A leucine near the C-terminus of the target, an excisionase from Bacillota, marks the site: the starting nanobody surrounds it with both loop and framework side chains. The structures and binding outcomes here are all predicted by computation, and none has been measured.

Target sequence: MAKSIEDLSTKFLLTFEESSIYFGIGKNKLRNMANYSNTPPDWVVHNGNKTLIKRVLLEKYLLNAETI

Starting nanobody: QWQLVESGGGLVQAGGSLRLSCTASGFTDSPVLMGWYRQTAGNEREWVAFILKSGVATYADSVKGRFTISRDNAKNTVYLQMNSLKPEDTAVYYCATKRLSSSDPGKIQTYWGQGTPVTVSS

Folding the sequences together gives this model.
């Protein structure tokens, strides 16, 4: 399992644990963000029984989020 | 209640350097990122750089290699070191923090500073 931010920055798909390390966002908060709506965000992918995070899309979401 | 306190703007000649800082205080929600945006007259506010709580930094192409963002998590402060400044970097620079909404957990709230003017003369 990749553990450093450098290693994680080369991966397209991250687990919640890896995403927590890379983004500095708690795993529970990431799960809440991913599951808030009945329609998954485009930065979430389901692979069998696992939920994975599209690293680049979550980065863009965070950068571009906003609309108040 | 909450504050974003910016400093470090001013007038500088082309090729010069400035360091902006922004300190966040009084927030009760969870931070996601802090960063800098800039705006010139008649244009939309544009992203410059952001840094994640983990320390991962990302930059707009126009500033890569010249600007460096860093943070001090203990002080809730981010810095933007701007080197090799060009007249086209002239703008009002806004500190921003993006934070998880407590009422809508899928939503990100953006909070803006007042802006600090930067003028780069040729």
């Amino acid at each position: 399992m990749a553990k450093s931010i450098e290693d994680l920055s080369t991966k397209f798909l991250l687990t919640f644990e890896e995403s927590s390390i890379y983004f500095g966002i708690g795993k529970n908060k990431l799960r809440n963000m991913a599951n808030y709506s009945n329609t998954p965000p485009d930065w979430v992918v389901h692979n069998g029984n696992k939920t994975l995070i599209k690293r680049v899309l979550l980065e863009k979401y965070l950068l571009n989020a906003e609309t108040i | 209640q909450w504050q974003l306190v910016e400093s470090g703007g001013g007038l500088v000649q082309a090729g010069g350097s400035l360091r902006l800082s922004c300190t966040a205080s009084g927030f009760t929600d969870s931070p996601v990122l802090m960063g800098w945006y800039r705006q010139t007259a008649g244009n939309e506010r544009e992203w410059v750089a952001f840094i994640l709580k983990s320390g991962v930094a990302t930059y707009a192409d126009s500033v890569k290699g010249r600007f460096t963002i860093s943070r001090d998590n203990a002080k809730n402060t981010v810095y933007l070191q701007m080197n090799s400044l060009k007249p086209e970097d002239t703008a009002v620079y806004y500190c921003a923090t993006k934070r998880l909404s407590s009422s809508d957990p899928g939503k990100i709230q953006t909070y803006w500073g007042q802006g600090t003017p930067v003028t780069v003369s040729s």

Numbering runs sequentially along each chain and follows no antibody scheme, which makes that target leucine Leu63. Every substitution is in the binder, and each step is compared with the parent, the best design so far.

## Step 1: Ser54Trp

Ser54, in the binder's CDR2 loop, hydrogen-bonds to the backbone of target Tyr22 and rests against target Phe23. Is the Ser54Trp variant predicted to hold the target more tightly?

Seemingly not; its modelled grip loosens greatly, and no reliable bound arrangement emerges. Tryptophan probably cannot fit where a small hydroxyl approaches the target backbone.

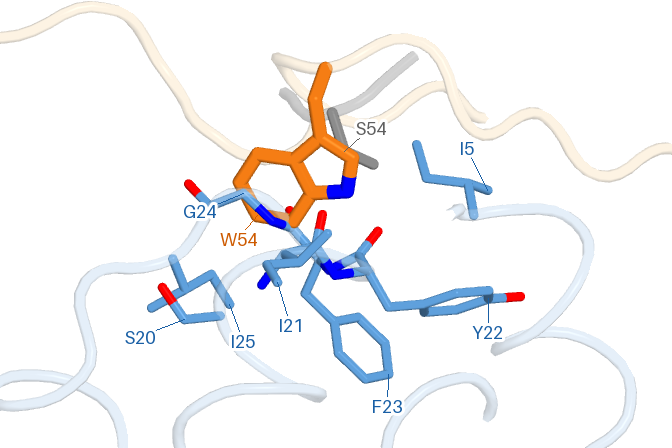
Ser54Trp is laid onto the parent's pose near target Tyr22 and Phe23, with the old side chain gray, the new one orange and target residues blue. In every panel, a dashed line is a polar contact in that particular model; the text follows the consensus of the predictions, so the two can differ.

## Step 2: Thr110Asp

Thr110, in CDR3, lies against target Glu66. After Thr110Asp, is the binder expected to attach better?

No, about as before, so the parent stays. Aspartate still meets Glu66, while binder Leu100 and Pro105 pick up target Ile25 and Asn32, respectively. That neighboring acids are tolerated suggests a spot open to water.

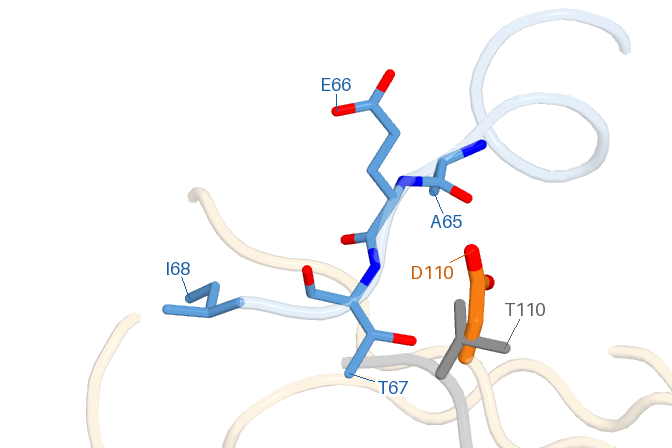
Thr110Asp is shown beside target Glu66 and Thr67.

## Step 3: Leu33Trp and Ser54Met

Leu33, in CDR1, touches target Leu62, and binder Ser54 bonds to the target's Tyr22 backbone. Does pairing Leu33Trp with Ser54Met push predicted affinity up or down?

Down, and the binder cannot be placed with confidence. Both side chains grow and the serine hydroxyl disappears, so crowding or a lost hydrogen bond is plausible, but neither substitution can be blamed alone.

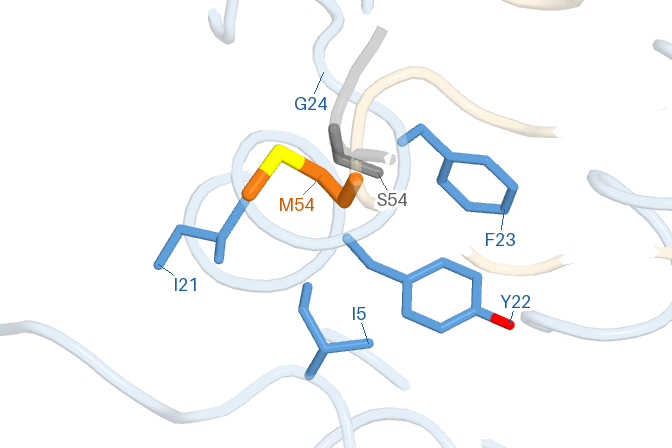
Ser54Met is shown near target Tyr22 and Phe23.

## Step 4: Asp104Val and Lys107Arg

In CDR3, Asp104 leans on and hydrogen-bonds to target Tyr36, while Lys107 has no steady partner. Does the variant with Asp104Val and Lys107Arg hold on more tightly?

Seemingly yes; its predicted grip improves, and it becomes the parent. Val104 lies against Tyr36, and Arg107 grazes target Tyr61 and Thr67. Binder Pro105 gains target Asn32, and binder Thr110 bonds to the backbone of target Ala65. Valine may suit an aromatic ring better than a charged group does, though the two substitutions' effects cannot be separated.

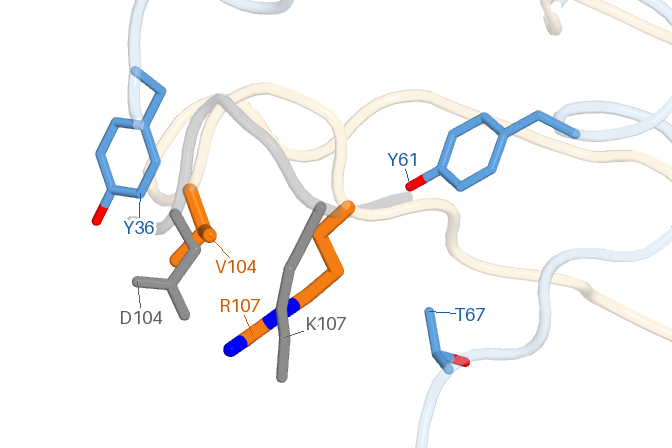
Asp104Val and Lys107Arg appear with target Tyr36, Tyr61 and Thr67.

## Step 5: Leu33Ile

Binder Leu33 makes a nonpolar contact with target Leu62. After Leu33Ile, is attachment predicted to improve?

No, it is far poorer. Isoleucine still reaches Leu62, but binder Lys53 and Ser54 lose their contacts with target Gly24 and Phe23. Branching closer to the backbone may nudge the neighboring CDR2 loop out of place.

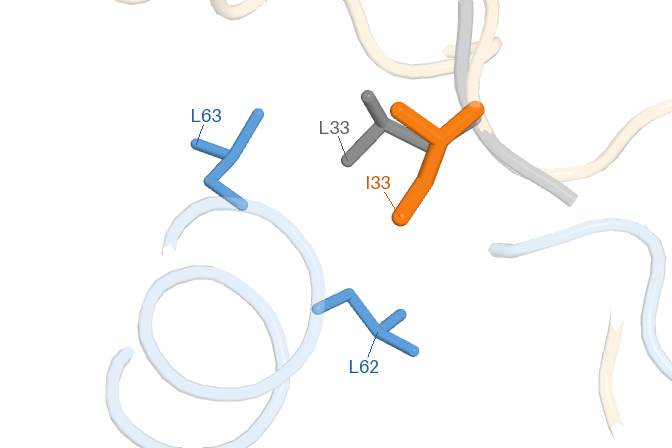
Leu33Ile is shown with target Leu62 and Leu63.

## Step 6: Lys53Phe

Lys53, in CDR2, rests on Gly24 in a target loop. Does Lys53Phe move computed affinity up or down?

Down. The ring only brushes target Phe23 and Gly24, so it probably finds no pocket in which to bury itself.

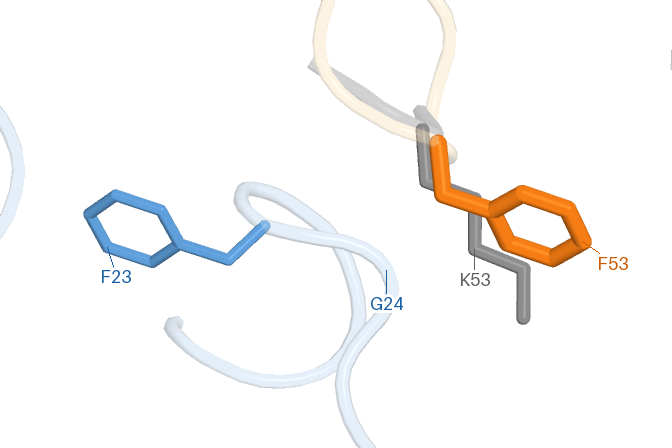
Lys53Phe appears beside target Phe23 and Gly24.

## Step 7: Ser54Asp and Arg107Tyr

Binder Ser54 bonds to the backbone of target Tyr22, and binder Arg107 skims target Tyr61 and Thr67. Do Ser54Asp and Arg107Tyr together tighten the modelled grip?

Seemingly not; it loosens sharply, leaving no trustworthy model of the complex. Aspartate cannot donate a hydrogen bond as serine can, which may matter here, although the tyrosine could also contribute.

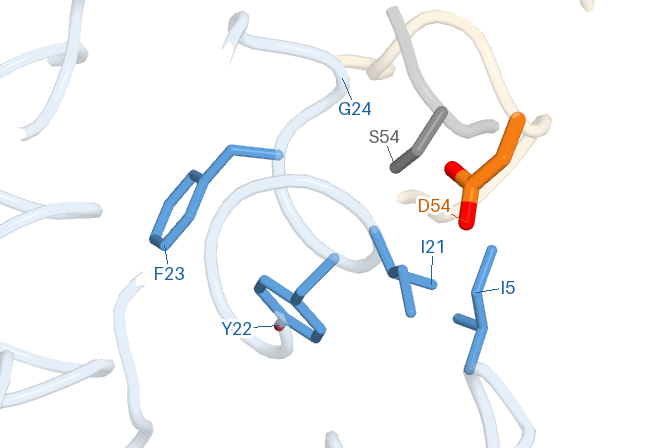
Ser54Asp is laid onto the parent's pose near target Tyr22 and Phe23.

## Step 8: Phe50His

Phe50, in CDR2, sits against target Leu63. After Phe50His, is the binder expected to attach better?

Yes, and the substitution is carried forward. His50 keeps the Leu63 contact and also touches and hydrogen-bonds to target Glu59. A polar ring seems to suit this boundary between a nonpolar side chain and an acidic one.

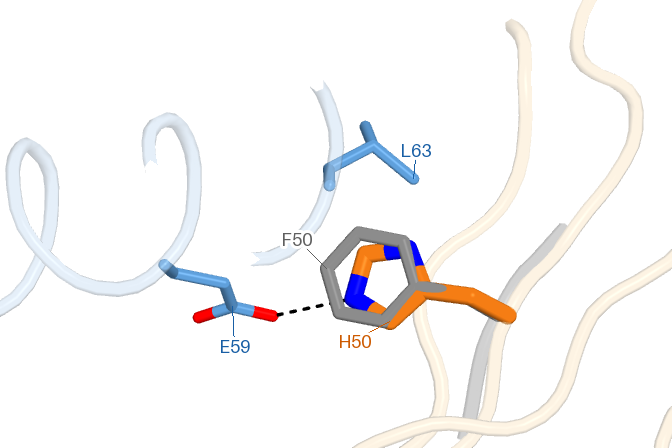
Phe50His is shown with target Glu59 and Leu63.

## Step 9: Thr110Phe

In this parent, binder Thr110 contacts target Thr67. Does Thr110Phe send predicted affinity up or down?

Far down. Phe110 lies against target Glu66, binder His50 loses target Glu59, and binder Lys98 trades its contact with target Leu63 for a bond to the target's Leu62 backbone. The bulky ring may shift how the whole binder sits.

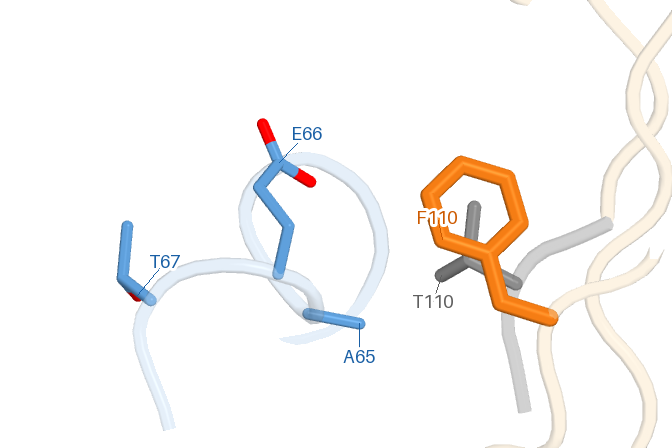
Thr110Phe appears with target Ala65, Glu66 and Thr67.

## Step 10: Leu52Val

Leu52, in CDR2, nestles against target Tyr22 and Phe23. Is the Leu52Val variant predicted to hold on more tightly?

Seemingly not; its computed grip is much looser. Valine touches both residues, while binder Ser54 shifts its packing from Phe23 to Tyr22. Leucine's extra reach may matter, but such small changes hardly explain so large a loss.

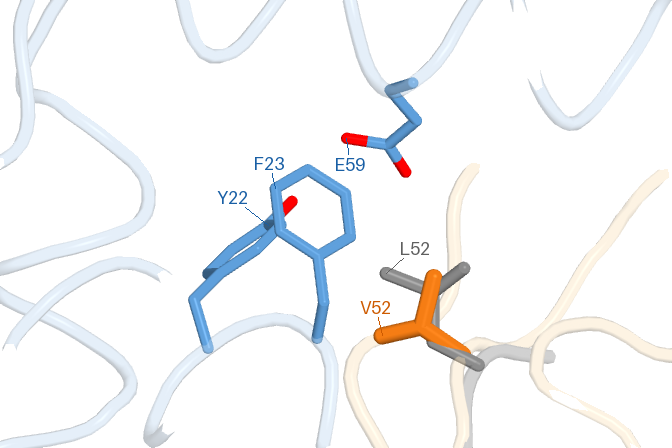
Leu52Val is shown with target Tyr22, Phe23 and Glu59.

## Step 11: Thr110Lys

Binder Thr110 still rests on target Thr67. After Thr110Lys, is modelled attachment any better?

No, about as before, and the parent stays. Lysine grazes target Thr67 and Ile68. Binder Lys98 makes the same trade as with Thr110Phe, but binder His50 keeps target Glu59. A flexible chain can probably turn toward water where a rigid ring cannot.

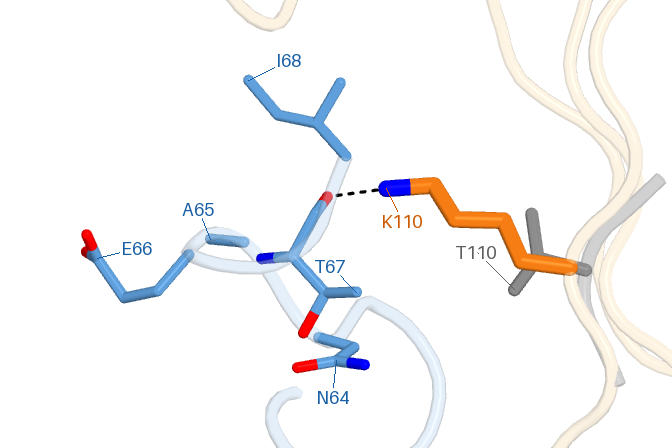
Thr110Lys appears near target Thr67 and Ile68.

## Step 12: His50Gln and Arg107Trp

Binder His50 engages target Glu59 and Leu63, while binder Arg107 just reaches target Tyr61. Do His50Gln and Arg107Trp push expected affinity up or down?

Steeply down. Gln50 touches Leu63 and bonds to its backbone but gives up Glu59, and Trp107 finds no lasting partner. Binder Leu52 and Lys98 also stop packing against target Tyr22 and Leu63, respectively. Losing Glu59 is a plausible cause, but either substitution could be responsible.

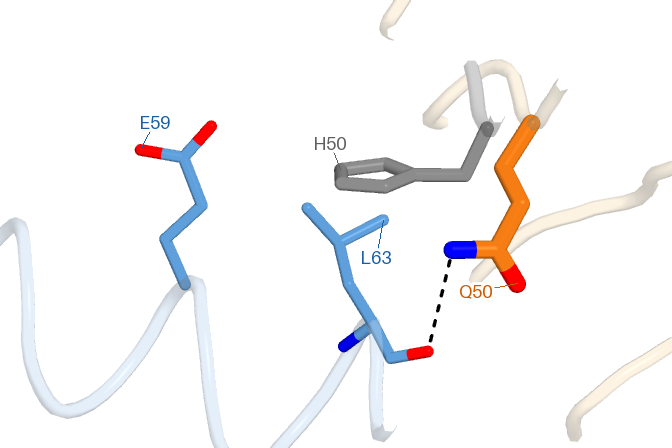
His50Gln is shown with target Glu59 and Leu63.

## Step 13: Lys53Asn

Binder Lys53 lies against target Gly24. Does the Lys53Asn variant have a tighter predicted hold?

Seemingly not; its grip stays similar, so lysine remains. Asparagine keeps the contact and adds a hydrogen bond to the Gly24 backbone. That bond may only repay the cost of shedding water.

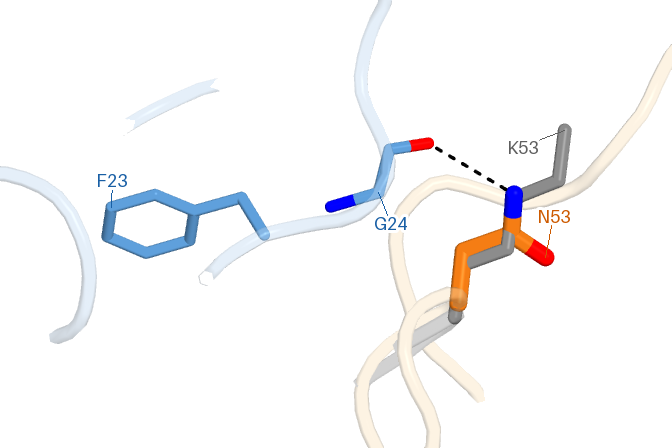
Lys53Asn appears beside target Phe23 and Gly24.

## Step 14: Gln109Tyr

Gln109, in CDR3, makes only glancing contact with target Ile68. After Gln109Tyr, is the binder predicted to attach better?

Yes, and this variant becomes the parent. Tyr109 settles against target Thr67, and binder Pro105 gains target Met33. The broad ring probably covers the target's tail more fully than glutamine does.

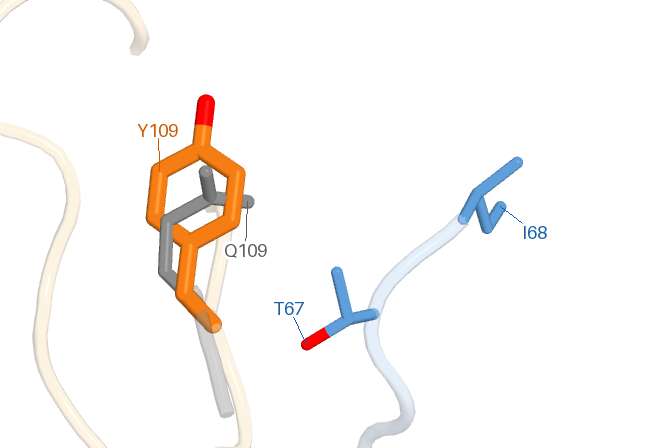
Gln109Tyr is shown with target Thr67 and Ile68.

## Step 15: Ile108His

Ile108, in CDR3, sits among target Tyr61, Leu62 and Ala65. Does Ile108His take computed affinity up or down?

Down. Histidine keeps Tyr61 and Leu62 and bonds to the Tyr61 backbone, but leaves Ala65. Binder Lys98 and Thr110 lose their bonds to the Ala65 backbone, and Thr110 also loses its bond to target Thr67. A polar ring seems to fit this largely nonpolar patch poorly, unsettling its neighbors.

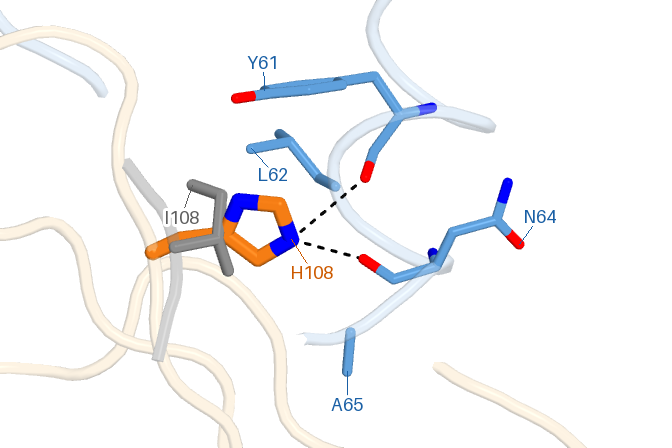
Ile108His appears with target Tyr61, Leu62 and Ala65.

## Step 16: Leu33Ile and Lys98Ser

Binder Leu33 now touches target Leu62 and Leu63. Lys98, in CDR3, lies along Leu63 and bonds to the target backbone there and at Ala65. Do Leu33Ile and Lys98Ser tighten the predicted hold?

Seemingly not; it loosens. Ile33 keeps both leucines and binder Val32 gains Leu62, but Ser98 merely brushes Leu62, and binder Thr110 loses its bond to target Thr67. Serine is probably too short to replace lysine's bonds, though Leu33Ile is also unfavorable alone.

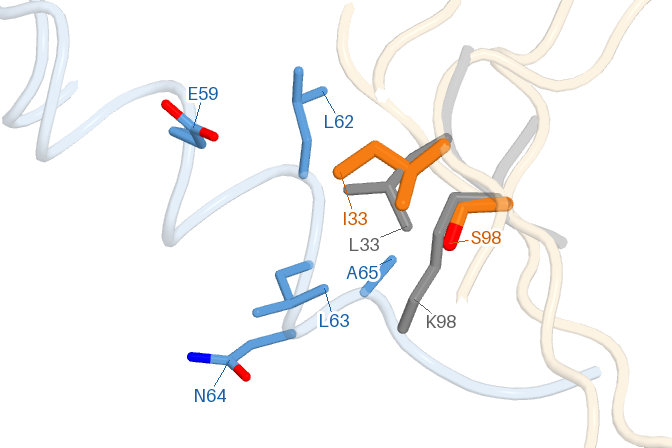
Leu33Ile and Lys98Ser are shown with target Leu62, Leu63 and Ala65.

## Step 17: Ile108Val

Binder Ile108 contacts target Tyr61, Leu62 and Ala65. After Ile108Val, is attachment expected to improve?

No, it is about as before, and isoleucine stays. Valine keeps Tyr61 and Ala65 but loses Leu62, which binder Val32 now touches. A smaller branched, nonpolar side chain apparently suffices.

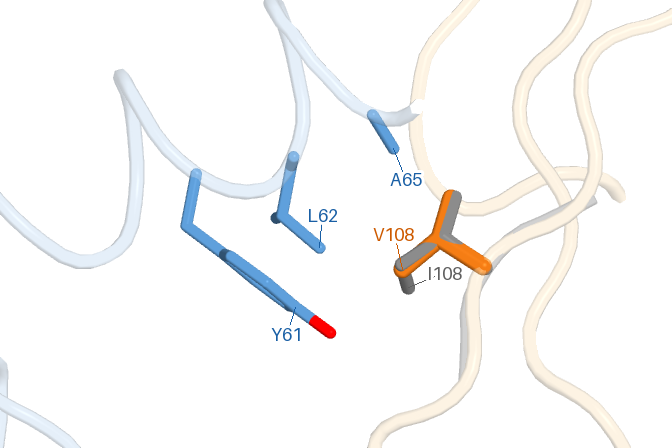
Ile108Val appears with target Tyr61, Leu62 and Ala65.

## Step 18: Leu33Lys

Binder Leu33 rests against target Leu62 and Leu63. Does Leu33Lys drive predicted affinity up or down?

Far down, with no dependable placement of the binder. Burying a charge against two leucines is probably too costly.

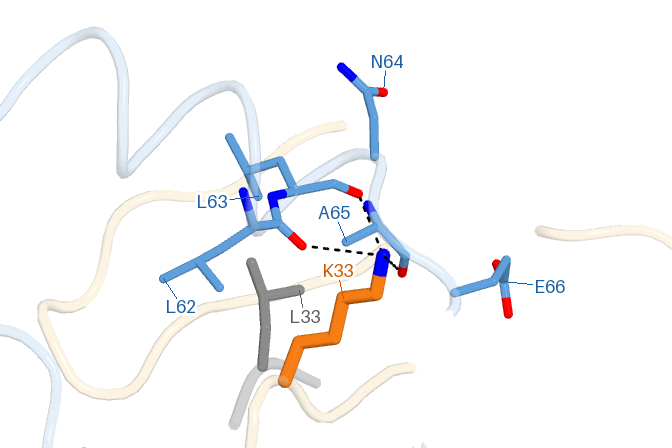
Leu33Lys is shown near target Leu62 and Leu63.

## Step 19: Arg107Trp and Thr110Tyr

Binder Arg107 skims target Tyr61. Binder Thr110 bonds to the backbone of target Ala65 and, through its own backbone, to target Thr67. With Arg107Trp and Thr110Tyr, is the modelled grip tighter?

Seemingly not; it loosens greatly. Trp107 grazes target Tyr36, and Tyr110 touches Ala65 without either hydrogen bond. Binder Lys98 swaps its backbone partner Ala65 for target Leu62. The result echoes Thr110Phe, although tryptophan may share the blame.

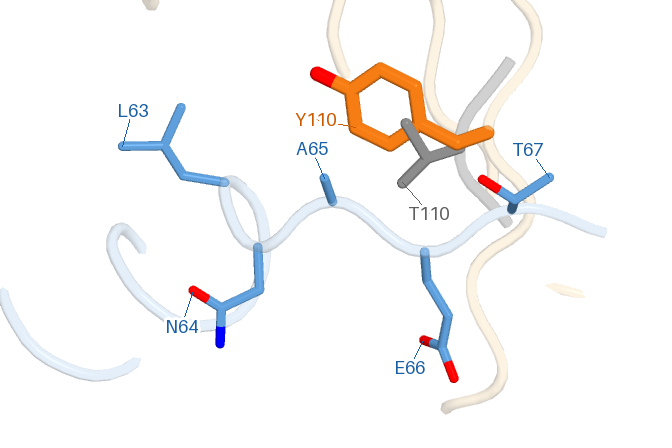
Thr110Tyr appears with target Ala65, Glu66 and Thr67.

## The best design

The parent from step 14 ranks highest. It carries Phe50His, Asp104Val, Lys107Arg and Gln109Tyr, has a confidently modelled interface, and is predicted to bind far better than the start.

Final sequence: QWQLVESGGGLVQAGGSLRLSCTASGFTDSPVLMGWYRQTAGNEREWVAHILKSGVATYADSVKGRFTISRDNAKNTVYLQMNSLKPEDTAVYYCATKRLSSSVPGRIYTYWGQGTPVTVSS

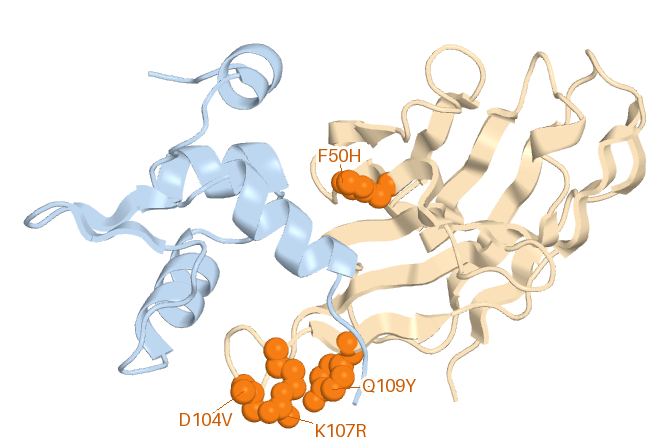
The final complex shows the target in pale blue and the binder in pale orange, with side chains that differ from the start as orange spheres.

## What this target wants

The predictions favor closely fitted nonpolar contact around target Leu62 and Leu63. On the binder, that means leucine at 33 and isoleucine or valine at 108, alongside the untested framework residues Tyr37 and Trp47. Polar groups border this core: binder His50 pairs with target Glu59, while binder Lys98 and Thr110 bond to the target backbone.

At target Tyr22 and Phe23, the predictions favor leucine at binder position 52 and a small hydrogen-bonding serine at 54. They also favor binder Tyr109 against target Thr67, and binder Val104 against target Tyr36, the latter tested only together with Arg107.

Binder positions 53 and 110 tolerate the polar replacements tried, but aromatic rings there lower predicted binding. Rings at 107 appear only in unfavorable pairs, so their own effect is uncertain. The models also argue against charge or altered branching at 33, a shorter chain at 52, bulk at 54 and histidine at 108. A new hydrogen bond seems most useful when, as with His50, it leaves the existing contacts intact.